# Tuning an antibody Fv against a Deinococcus FlgD Ig-like domain

The surface covered by this antibody Fv was a patch of strands and adjoining loops on a FlgD Ig-like domain-containing protein from Deinococcus, where hydrophobic side chains lay among arginines.

Target sequence: MRRAALLFPLLLSGAPSHAPVQLFLPGALTATQPRVTLRVKGLETPGRSLTTGLCQVRYTVFDRQGRALIGYPNRSTLCAEVGLGMNTVRGTWGAFTLDLSPVRAAKLPAGTYLMTAHIQAQDWGNRLTLVSNTAALRVP

Starting Fv: VH: QVQLVQSGAEVKKPGSSVKVSCKASGGTFSLATIHWVRQAPGQGLEWIGRILTILDITNYNQKFKGRATITADKSTSTAYMELSSLRSEDTAVYYCAREDILDMDGFEYWGQGTLVTVSS VL: QIQLTQSPSSLSASVGDRVTITCSASSSGNDLYWYQQKPGKAPKAWIYYTSNLQSGVPSRFSGSGSGTDYTLTISSLQPEDFATYYCQQSGPSEDTFGGGTKVEIK

A model of the two together, with the target as the first chain:
């Protein structure tokens, strides 16, 4: 059963040989970093590609109680409608750059926060949502 | 489009427990905060608590802490709210609602509500 | 915990009237939301972040405020606007609804 990216596609393929596409953030981040690299793994299969757009590569910052505080880009963010194609050769990582300037602009109290990244993408032409590991985000 | 479908109405005796389910479809469950809100007959909305599904983090209205338990099952895209030690004043319609963690535009999607009646 | 006090608790108005509903928070916050609820139905998200209309909300609705004091205004009341309106605010560990304002036909 799958209506979104939680479990994988309809029963067209039963082959477990393809690694799932995974997103990785560095486990510890500091809000003073101008940018953060979001890495994509699992595109080693020949001919596999991940496509997405500028406003579909997003992150959310939470307080330690799990309350979402910052989502970027969000509904009010103007983004060019530019598609991003990503192909990964075996042993090579794709990557996206996340801009943390909205986090600094929010002037959050000093402390440790949580951050996840999300990509709405197409994998083999099928729509899916990818979710990263959770990073600790320090605000000095 | 997101839809939230809740379990059916329940009649319970004081001191018992009720568990209401909320099945989500048409959206990405891991990008949701699922809220539980109740409304007693003729009364306003009362927030019970929430679960951030991606991190499995729960928060509760202090009034219900110790009696309410909110859980989620990602494999079935279903959230649950269990309320224990029921009293007559717990008679209400119980709603689940979804908030998107990317845009955070409030509780955009609501279930149909589940009437829980507590009577001796 | 945030307390939200809505005023008035109810009002009677005629079609075409200007209606103003207030919501006062016990502490400063900048994430205030409004919901519309009609009898027998689940609430609908109406206004987010104080002043932004949800999709499909008519332009006769507006929201404003800052700090602790917020308003929802209907510039020219229509028959479909008779409902109960709730404000809501997110705190660090809890969310809170106001007590509601019922808008009735005079």
């Amino acid at each position: 059963m799958r209506r979104a990216a939680l479990l994988f596609p309809l029963l067209l393929s039963g082959a477990p040989s393809h690694a799932p596409v995974q997103l990785f953030l560095p486990g510890a981040l500091t809000a003073t970093q101008p940018r953060v690299t979001l890495r994509v793994k699992g595109l080693e299969t020949p001919g596999r590609s991940l496509t997405t757009g500028l406003c579909q590569v997003r992150y959310t910052v939470f307080d330690r109680q799990g309350r979402a505080l910052i989502g970027y880009p969000n509904r009010s963010t103007l983004c060019a409608e530019v598609g991003l194609g990503m192909n990964t050769v075996r042993g090579t990582w794709g990557a996206f750059t996340l801009d943390l300037s909205p986090v600094r602009a929010a002037k959050l109290p000093a402390g440790t926060y949580l951050m996840t990244a999300h990509i709405q993408a197409q994998d083999w032409g099928n729509r899916l949502t990818l979710v990263s590991n959770t990073a600790a985000l320090r605000v000095p | 489009q997101v839809q939230l479908v809740q379990s059916g109405a329940e009649v319970k005796k004081p001191g018992s427990s009720v568990k209401v389910s909320c099945k989500a479809s048409g959206g990405t469950f891991s990008l949701a905060t699922i809220h539980w809100v109740r409304q007693a007959p003729g009364q306003g909305l009362e927030w019970i608590g929430r679960i951030l599904t991606i991190l499995d983090i729960t928060n509760y209205n202090q009034k219900f802490k110790g009696r309410a338990t909110i859980t989620a099952d990602k494999s079935t895209s279903t959230a649950y709210m269990e309320l224990s030690s029921l009293r007559s004043e717990d008679t209400a319609v119980y709603y689940c609602a979804r908030e998107d963690i990317l845009d955070m535009d409030g509780f955009e999607y609501w279930g149909q509500g589940t009437l829980v009646t507590v009577s001796s | 915990q945030i307390q939200l006090t809505q005023s008035p608790s109810s009002l009677s108005a005629s079609v075409g009237d200007r209606v103003t509903i207030t919501c006062s928070a016990s502490s400063s916050g900048n994430d205030l939301y409004w919901y519309q609820q009609k009898p027998g139905k689940a609430p609908k998200a109406w206004i987010y972040y104080t002043s932004n209309l949800q999709s499909g909300v008519p332009s006769r609705f507006s929201g404003s405020g800052s700090g602790t004091d917020y308003t929802l205004t209907i510039s020219s009341l229509q028959p479909e606007d008779f409902a109960t309106y709730y404000c809501q605010q997110s705190g660090p560990s809890e969310d809170t609804f106001g007590g509601g304002t019922k808008v009735e036909i005079k």

All structures and binding effects described here were predicted, and none was measured. The prefixes H: and L: mark the antibody's heavy and light chains, each numbered sequentially, and unprefixed residues belong to the target. Each variant was built on and compared with the best design so far, called the template.

## 1. H:Ile57 to Val

H:Ile57, in CDR-H2, rested against Gly66 in a target loop. When it was shortened to Val, predicted binding went down sharply. The variant could not be placed reliably on the target, so no contacts explained why a single methyl group mattered so much in this template.

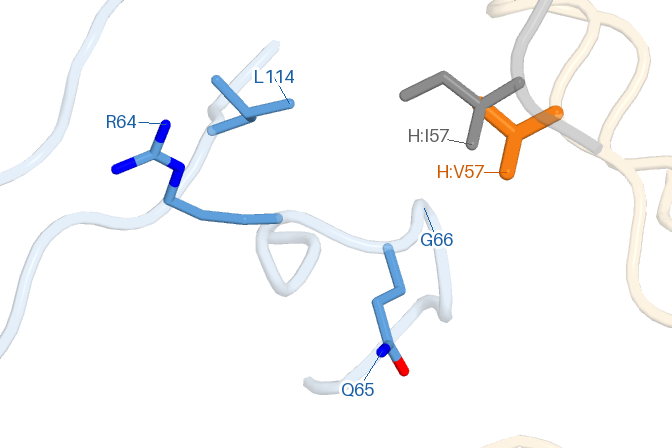
H:Ile57 to Val near Gln65 and Gly66, with the old side chain gray, the new one orange and target residues blue. Each close-up shows one of several predicted models, with close polar atoms joined by dashes; the text counts only contacts that most of the models share.

## 2. H:Ile57 to Trp

The same isoleucine on Gly66 was next enlarged to Trp. The antibody's modelled hold on the target was far weaker. Again no dependable binding geometry emerged. The starting interface may have tolerated little disturbance here, and the isoleucine stayed.

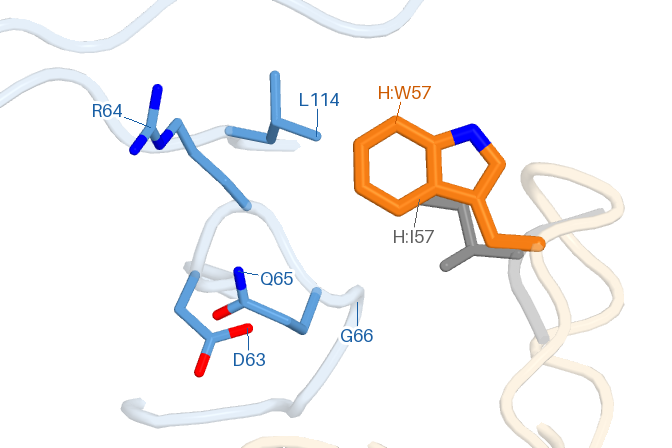
H:Ile57 to Trp, with the target loop from Asp63 to Gly66.

## 3. H:Leu52 to His and H:Leu55 to Gly

In CDR-H2, H:Leu52 lay against Phe62 and Gly66, and H:Leu55 against Thr134. Changing them to His and Gly was predicted to render the antibody a far less potent binder than the template. Its position on the target was uncertain. Loss of hydrophobic surface was a plausible cause, but neither mutation could be singled out, and both were dropped.

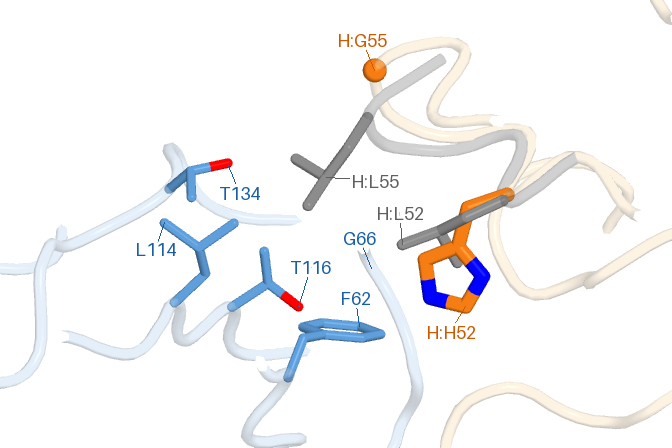
H:Leu52 to His and H:Leu55 to Gly, laid onto the earlier design's pose near Phe62, Gly66 and Thr134.

## 4. H:Arg50 to Lys

H:Arg50, in CDR-H2, leaned on Arg67 despite their shared positive charge. The short version for Lys in its place: likely much worse binding. There was no trustworthy complex to inspect. Flat guanidinium groups can stack on one another, which lysine may have been unable to imitate, and the arginine was retained.

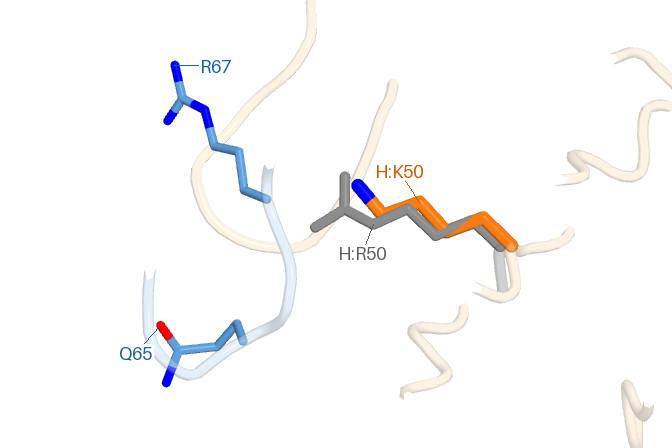
H:Arg50 to Lys, with Gln65 and Arg67.

## 5. H:Ile57 to Trp and H:Leu102 to Lys

Trp again replaced H:Ile57 on Gly66, while Lys replaced H:Leu102, a CDR-H3 residue touching Arg58 and His118. In the predictions, this variant behaved as a severely compromised binder and was set aside. Its docking was unresolved. Lysine might have been repelled by Arg58, but the tryptophan alone had already brought a large loss.

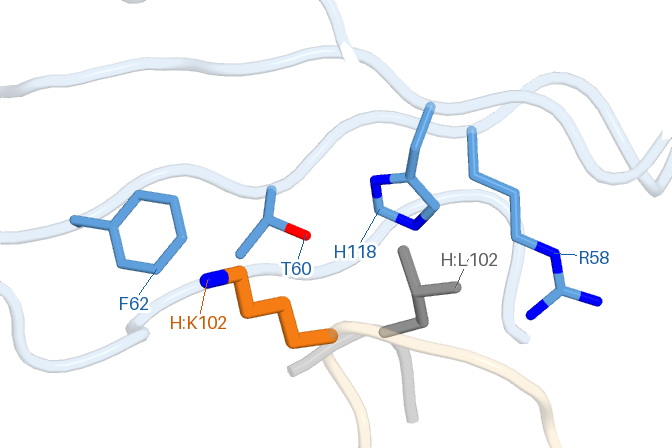
H:Leu102 to Lys, with Arg58, Thr60, Phe62 and His118.

## 6. L:Asp31 to Arg

L:Asp31, in CDR-L1, had no consistent contact with the target. Given Arg there, the variant was expected to surpass the template in binding by a wide margin, and it became the new template.

L:Arg31 hydrogen-bonded to the backbone of Ala68. Arginine's reach and ability to donate hydrogen bonds probably outweighed the cost of sitting near the like charge of Arg67. Judging by charge alone would have suggested the opposite outcome.

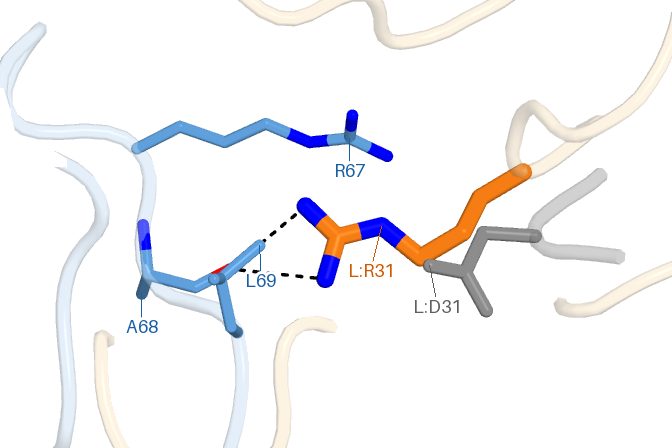
L:Asp31 to Arg, with Arg67, Ala68 and Leu69.

## 7. H:Ile54 to Val

H:Ile54, in CDR-H2, sat on the strand residues Thr116 and Val131. With Val, predicted binding stayed about where it was. The shorter side chain only grazed those residues and Phe62, suggesting that the extra methyl group had contributed little. The template did not change.

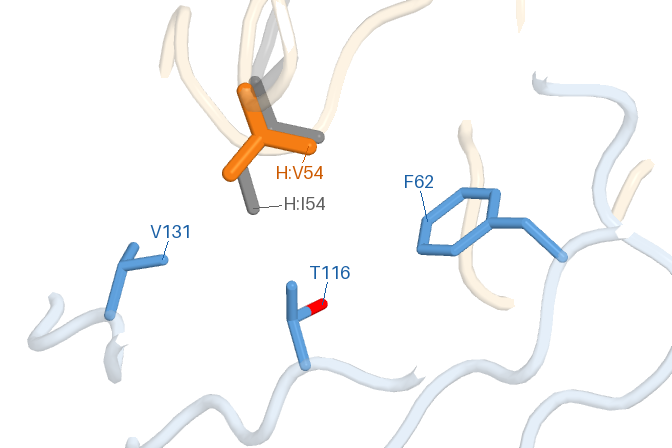
H:Ile54 to Val, with Phe62, Thr116 and Val131.

## 8. H:Asp105 to Tyr

H:Asp105, in CDR-H3, formed a salt bridge with Arg75. In the Tyr variant, the antibody's computed hold on the target was stronger, and the mutation was carried forward.

The tyrosine packed against Arg75. An aromatic ring offers arginine a broad face and costs less to strip of water than a carboxylate, which may explain why it outdid the salt bridge.

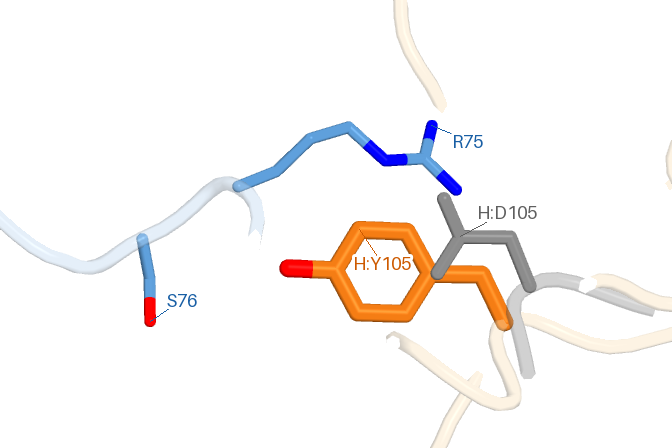
H:Asp105 to Tyr, with Arg75 and Ser76.

## 9. H:Leu52 to Ala and H:Ile54 to Val

H:Leu52, on Phe62 and Gly66, was trimmed to Ala, and H:Ile54, on Thr116 and Val131, to Val. The pair was predicted to make the antibody a more potent binder, and both entered the template.

H:Ala52 only brushed Gly66, while H:Val54 settled on Phe62 and Thr116. Elsewhere, H:Arg50 gained packing against Arg67, H:Asn59 a hydrogen bond to the Gln65 backbone, and H:Ile101 contact with Ala68. Less bulk may have let the loops seat more closely. The valine alone had been neutral in an earlier template, which suggested a role for the alanine, although that was never tried separately.

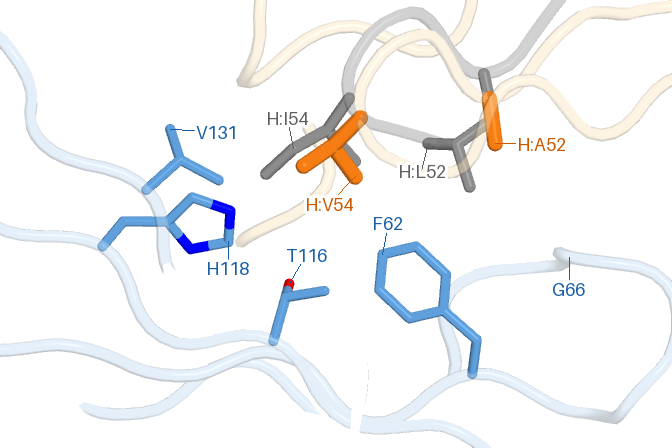
H:Leu52 to Ala and H:Ile54 to Val, with Phe62, Gly66, Thr116 and Val131.

## 10. H:Ile57 to Thr

H:Ile57, still against Gly66, was changed to the smaller, polar Thr. In short, binding was predicted to be about the same, and Ile was kept.

Threonine skimmed Gln65 and Gly66, H:Leu55 came to rest on Gly66, and the charge of H:Arg50 drew close to that of Arg67. Since the similarly sized valine had fared so poorly in the starting design, the improved template may have been more forgiving here.

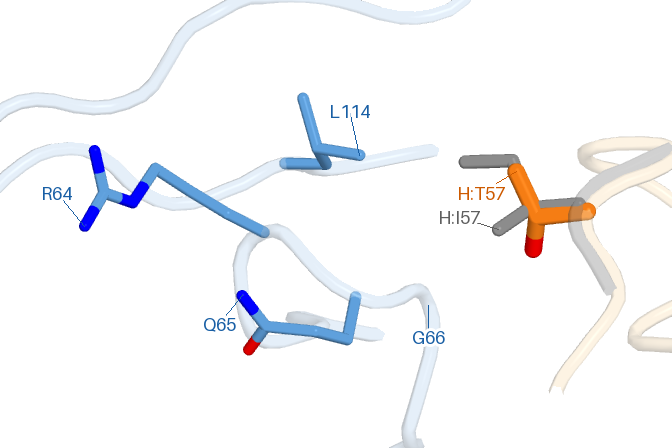
H:Ile57 to Thr, with Arg64, Gln65, Gly66 and Leu114.

## 11. L:Gly91 to His

L:Gly91, in CDR-L3, hydrogen-bonded to Arg67 through its backbone. The His variant behaved in the model as a binder roughly equivalent to the template and was not adopted. Histidine lost that bond and scarcely met Arg67, but new packing of L:Pro92 on Arg67 and H:Leu55 on Gly66 may have compensated.

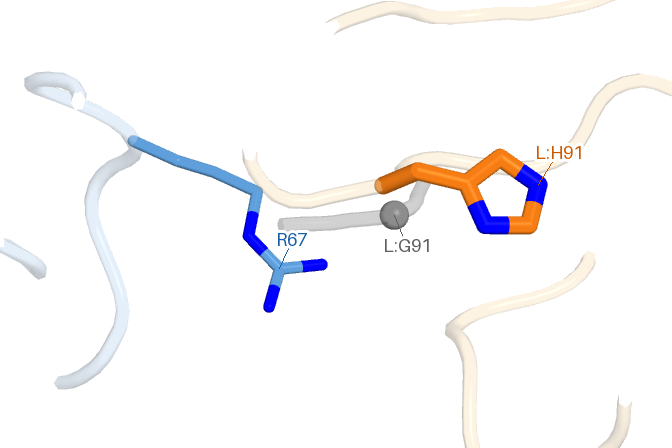
L:Gly91 to His, with Arg67.

## 12. L:Pro92 to Val

L:Pro92, also in CDR-L3, made only glancing contact with Asp63, Gln65 and Arg67. Given Val, the variant was expected to bind about as well as the template. Valine touched the same residues just as lightly, as might be expected at the rim of an interface, and the proline remained.

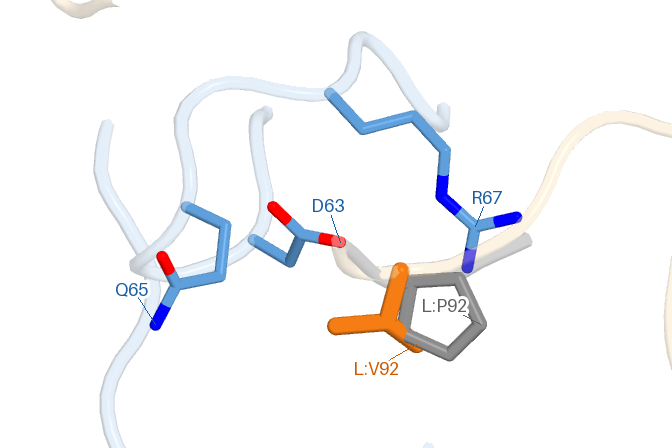
L:Pro92 to Val, with Asp63, Gln65 and Arg67.

## 13. H:Leu102 to Phe and H:Met104 to Asp

In CDR-H3, H:Leu102 touched Arg58, and H:Met104 lay across Ala68, Leu69 and Ile70. With Phe and Asp in their places, predicted binding went down, and neither was kept.

H:Phe102 reached Arg58, Tyr59 and His118, but H:Asp104 found no lasting partner, and H:Ile101 left Ala68. L:Arg31 gained a hydrogen bond to the Leu69 backbone and was no longer close to the charge of Arg67. Lost hydrophobic packing may have outweighed the gains, though this variant could not separate the two mutations.

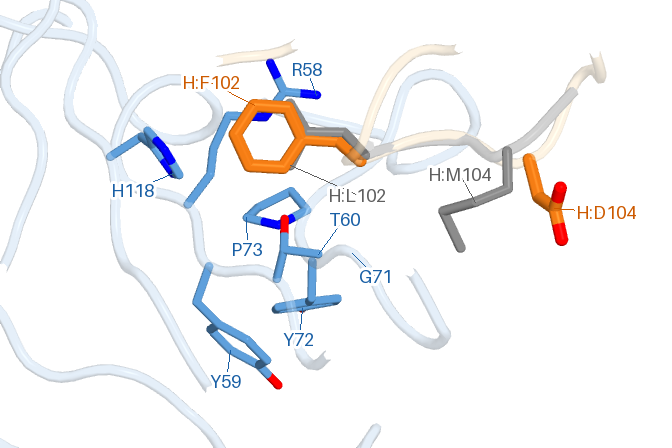
H:Leu102 to Phe and H:Met104 to Asp, with Arg58, Tyr59, Gly71 and His118.

## 14. H:Met104 to Tyr

H:Met104, spanning Ala68 to Ile70, was replaced with Tyr. The predicted hold on the target was weaker, so the template stood.

Tyrosine kept contact with Ile70 and hydrogen-bonded to the Gly71 backbone, but gave up Ala68 and Leu69. H:Leu31 met Thr129 and H:Leu55 met Gly66, while H:Val54 left Thr116 and H:Asn59 lost its bond to the Gln65 backbone. The rigid ring probably followed this surface less well than flexible methionine.

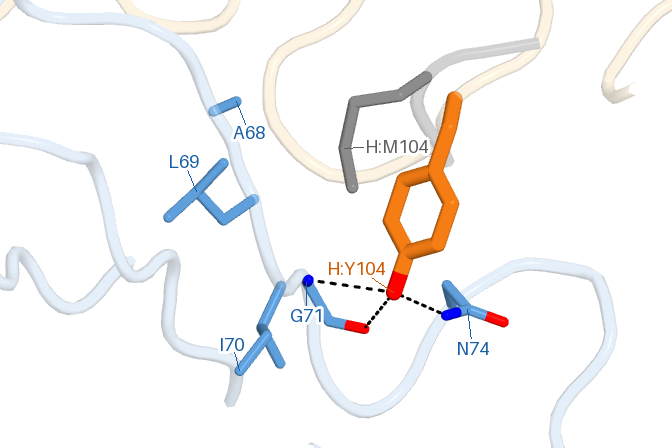
H:Met104 to Tyr, with Ala68, Leu69, Ile70 and Gly71.

## 15. H:Met104 to Asp

Here Asp replaced H:Met104, on Ala68, Leu69 and Ile70, with no accompanying mutation. It was predicted to leave the antibody a less potent binder than the template, and methionine stayed.

The aspartate again made no stable contact and H:Ile101 again lost Ala68, although L:Ser90 gained a hydrogen bond to Arg67. A short, charged side chain seemed ill suited to this nonpolar patch. That could also account for variant 13, leaving the effect of H:Phe102 unsettled.

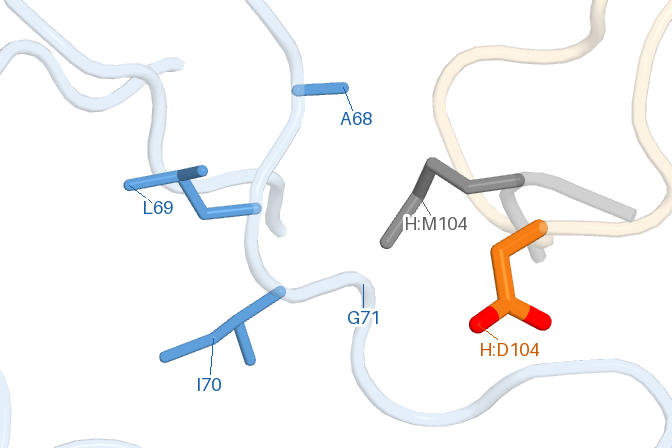
H:Met104 to Asp, with Ala68, Leu69, Ile70 and Gly71.

## What the target wanted from a binder

The best design was variant 9, which carried L:Asp31 to Arg, H:Asp105 to Tyr, H:Leu52 to Ala and H:Ile54 to Val. It was predicted to bind far better than the start, with a confidently modelled interface.

Final Fv: VH: QVQLVQSGAEVKKPGSSVKVSCKASGGTFSLATIHWVRQAPGQGLEWIGRIATVLDITNYNQKFKGRATITADKSTSTAYMELSSLRSEDTAVYYCAREDILDMYGFEYWGQGTLVTVSS VL: QIQLTQSPSSLSASVGDRVTITCSASSSGNRLYWYQQKPGKAPKAWIYYTSNLQSGVPSRFSGSGSGTDYTLTISSLQPEDFATYYCQQSGPSEDTFGGGTKVEIK

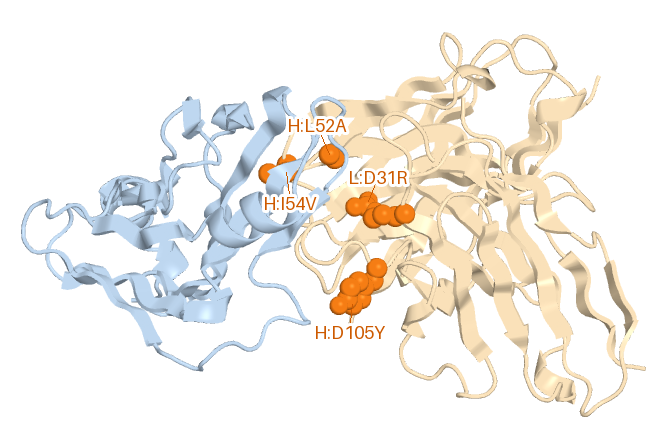
The final complex, with the target pale blue, the antibody pale orange and side chains that differ from the start as orange spheres.

The predictions favored hydrophobic side chains over the target's strands. H:Val54, H:Leu55 and H:Ile101 gathered around Phe62, with the H:Ile101 backbone bonded to Thr60, and a small H:Ala52 did well alongside H:Val54. Flexible, nonpolar H:Met104 suited the stretch from Ala68 to Ile70.

Around the target's arginines, the predictions favored packing and hydrogen bonds over simple charge matching. Arg75 took aromatic H:Tyr105 while forming salt bridges with H:Asp103 and H:Glu108. Arg67 lay against H:Arg50 and bonded to the backbones of L:Ser90 and L:Gly91, while the long donor L:Arg31 reached the Ala68 backbone.

The predictions argued against Asp or Tyr in place of H:Met104. In the starting design, they also disfavored Lys for H:Arg50, Val or Trp for H:Ile57, and H:His52 paired with H:Gly55. In the final template, H:Thr57, L:His91 and L:Val92 were each tolerated but brought no predicted gain.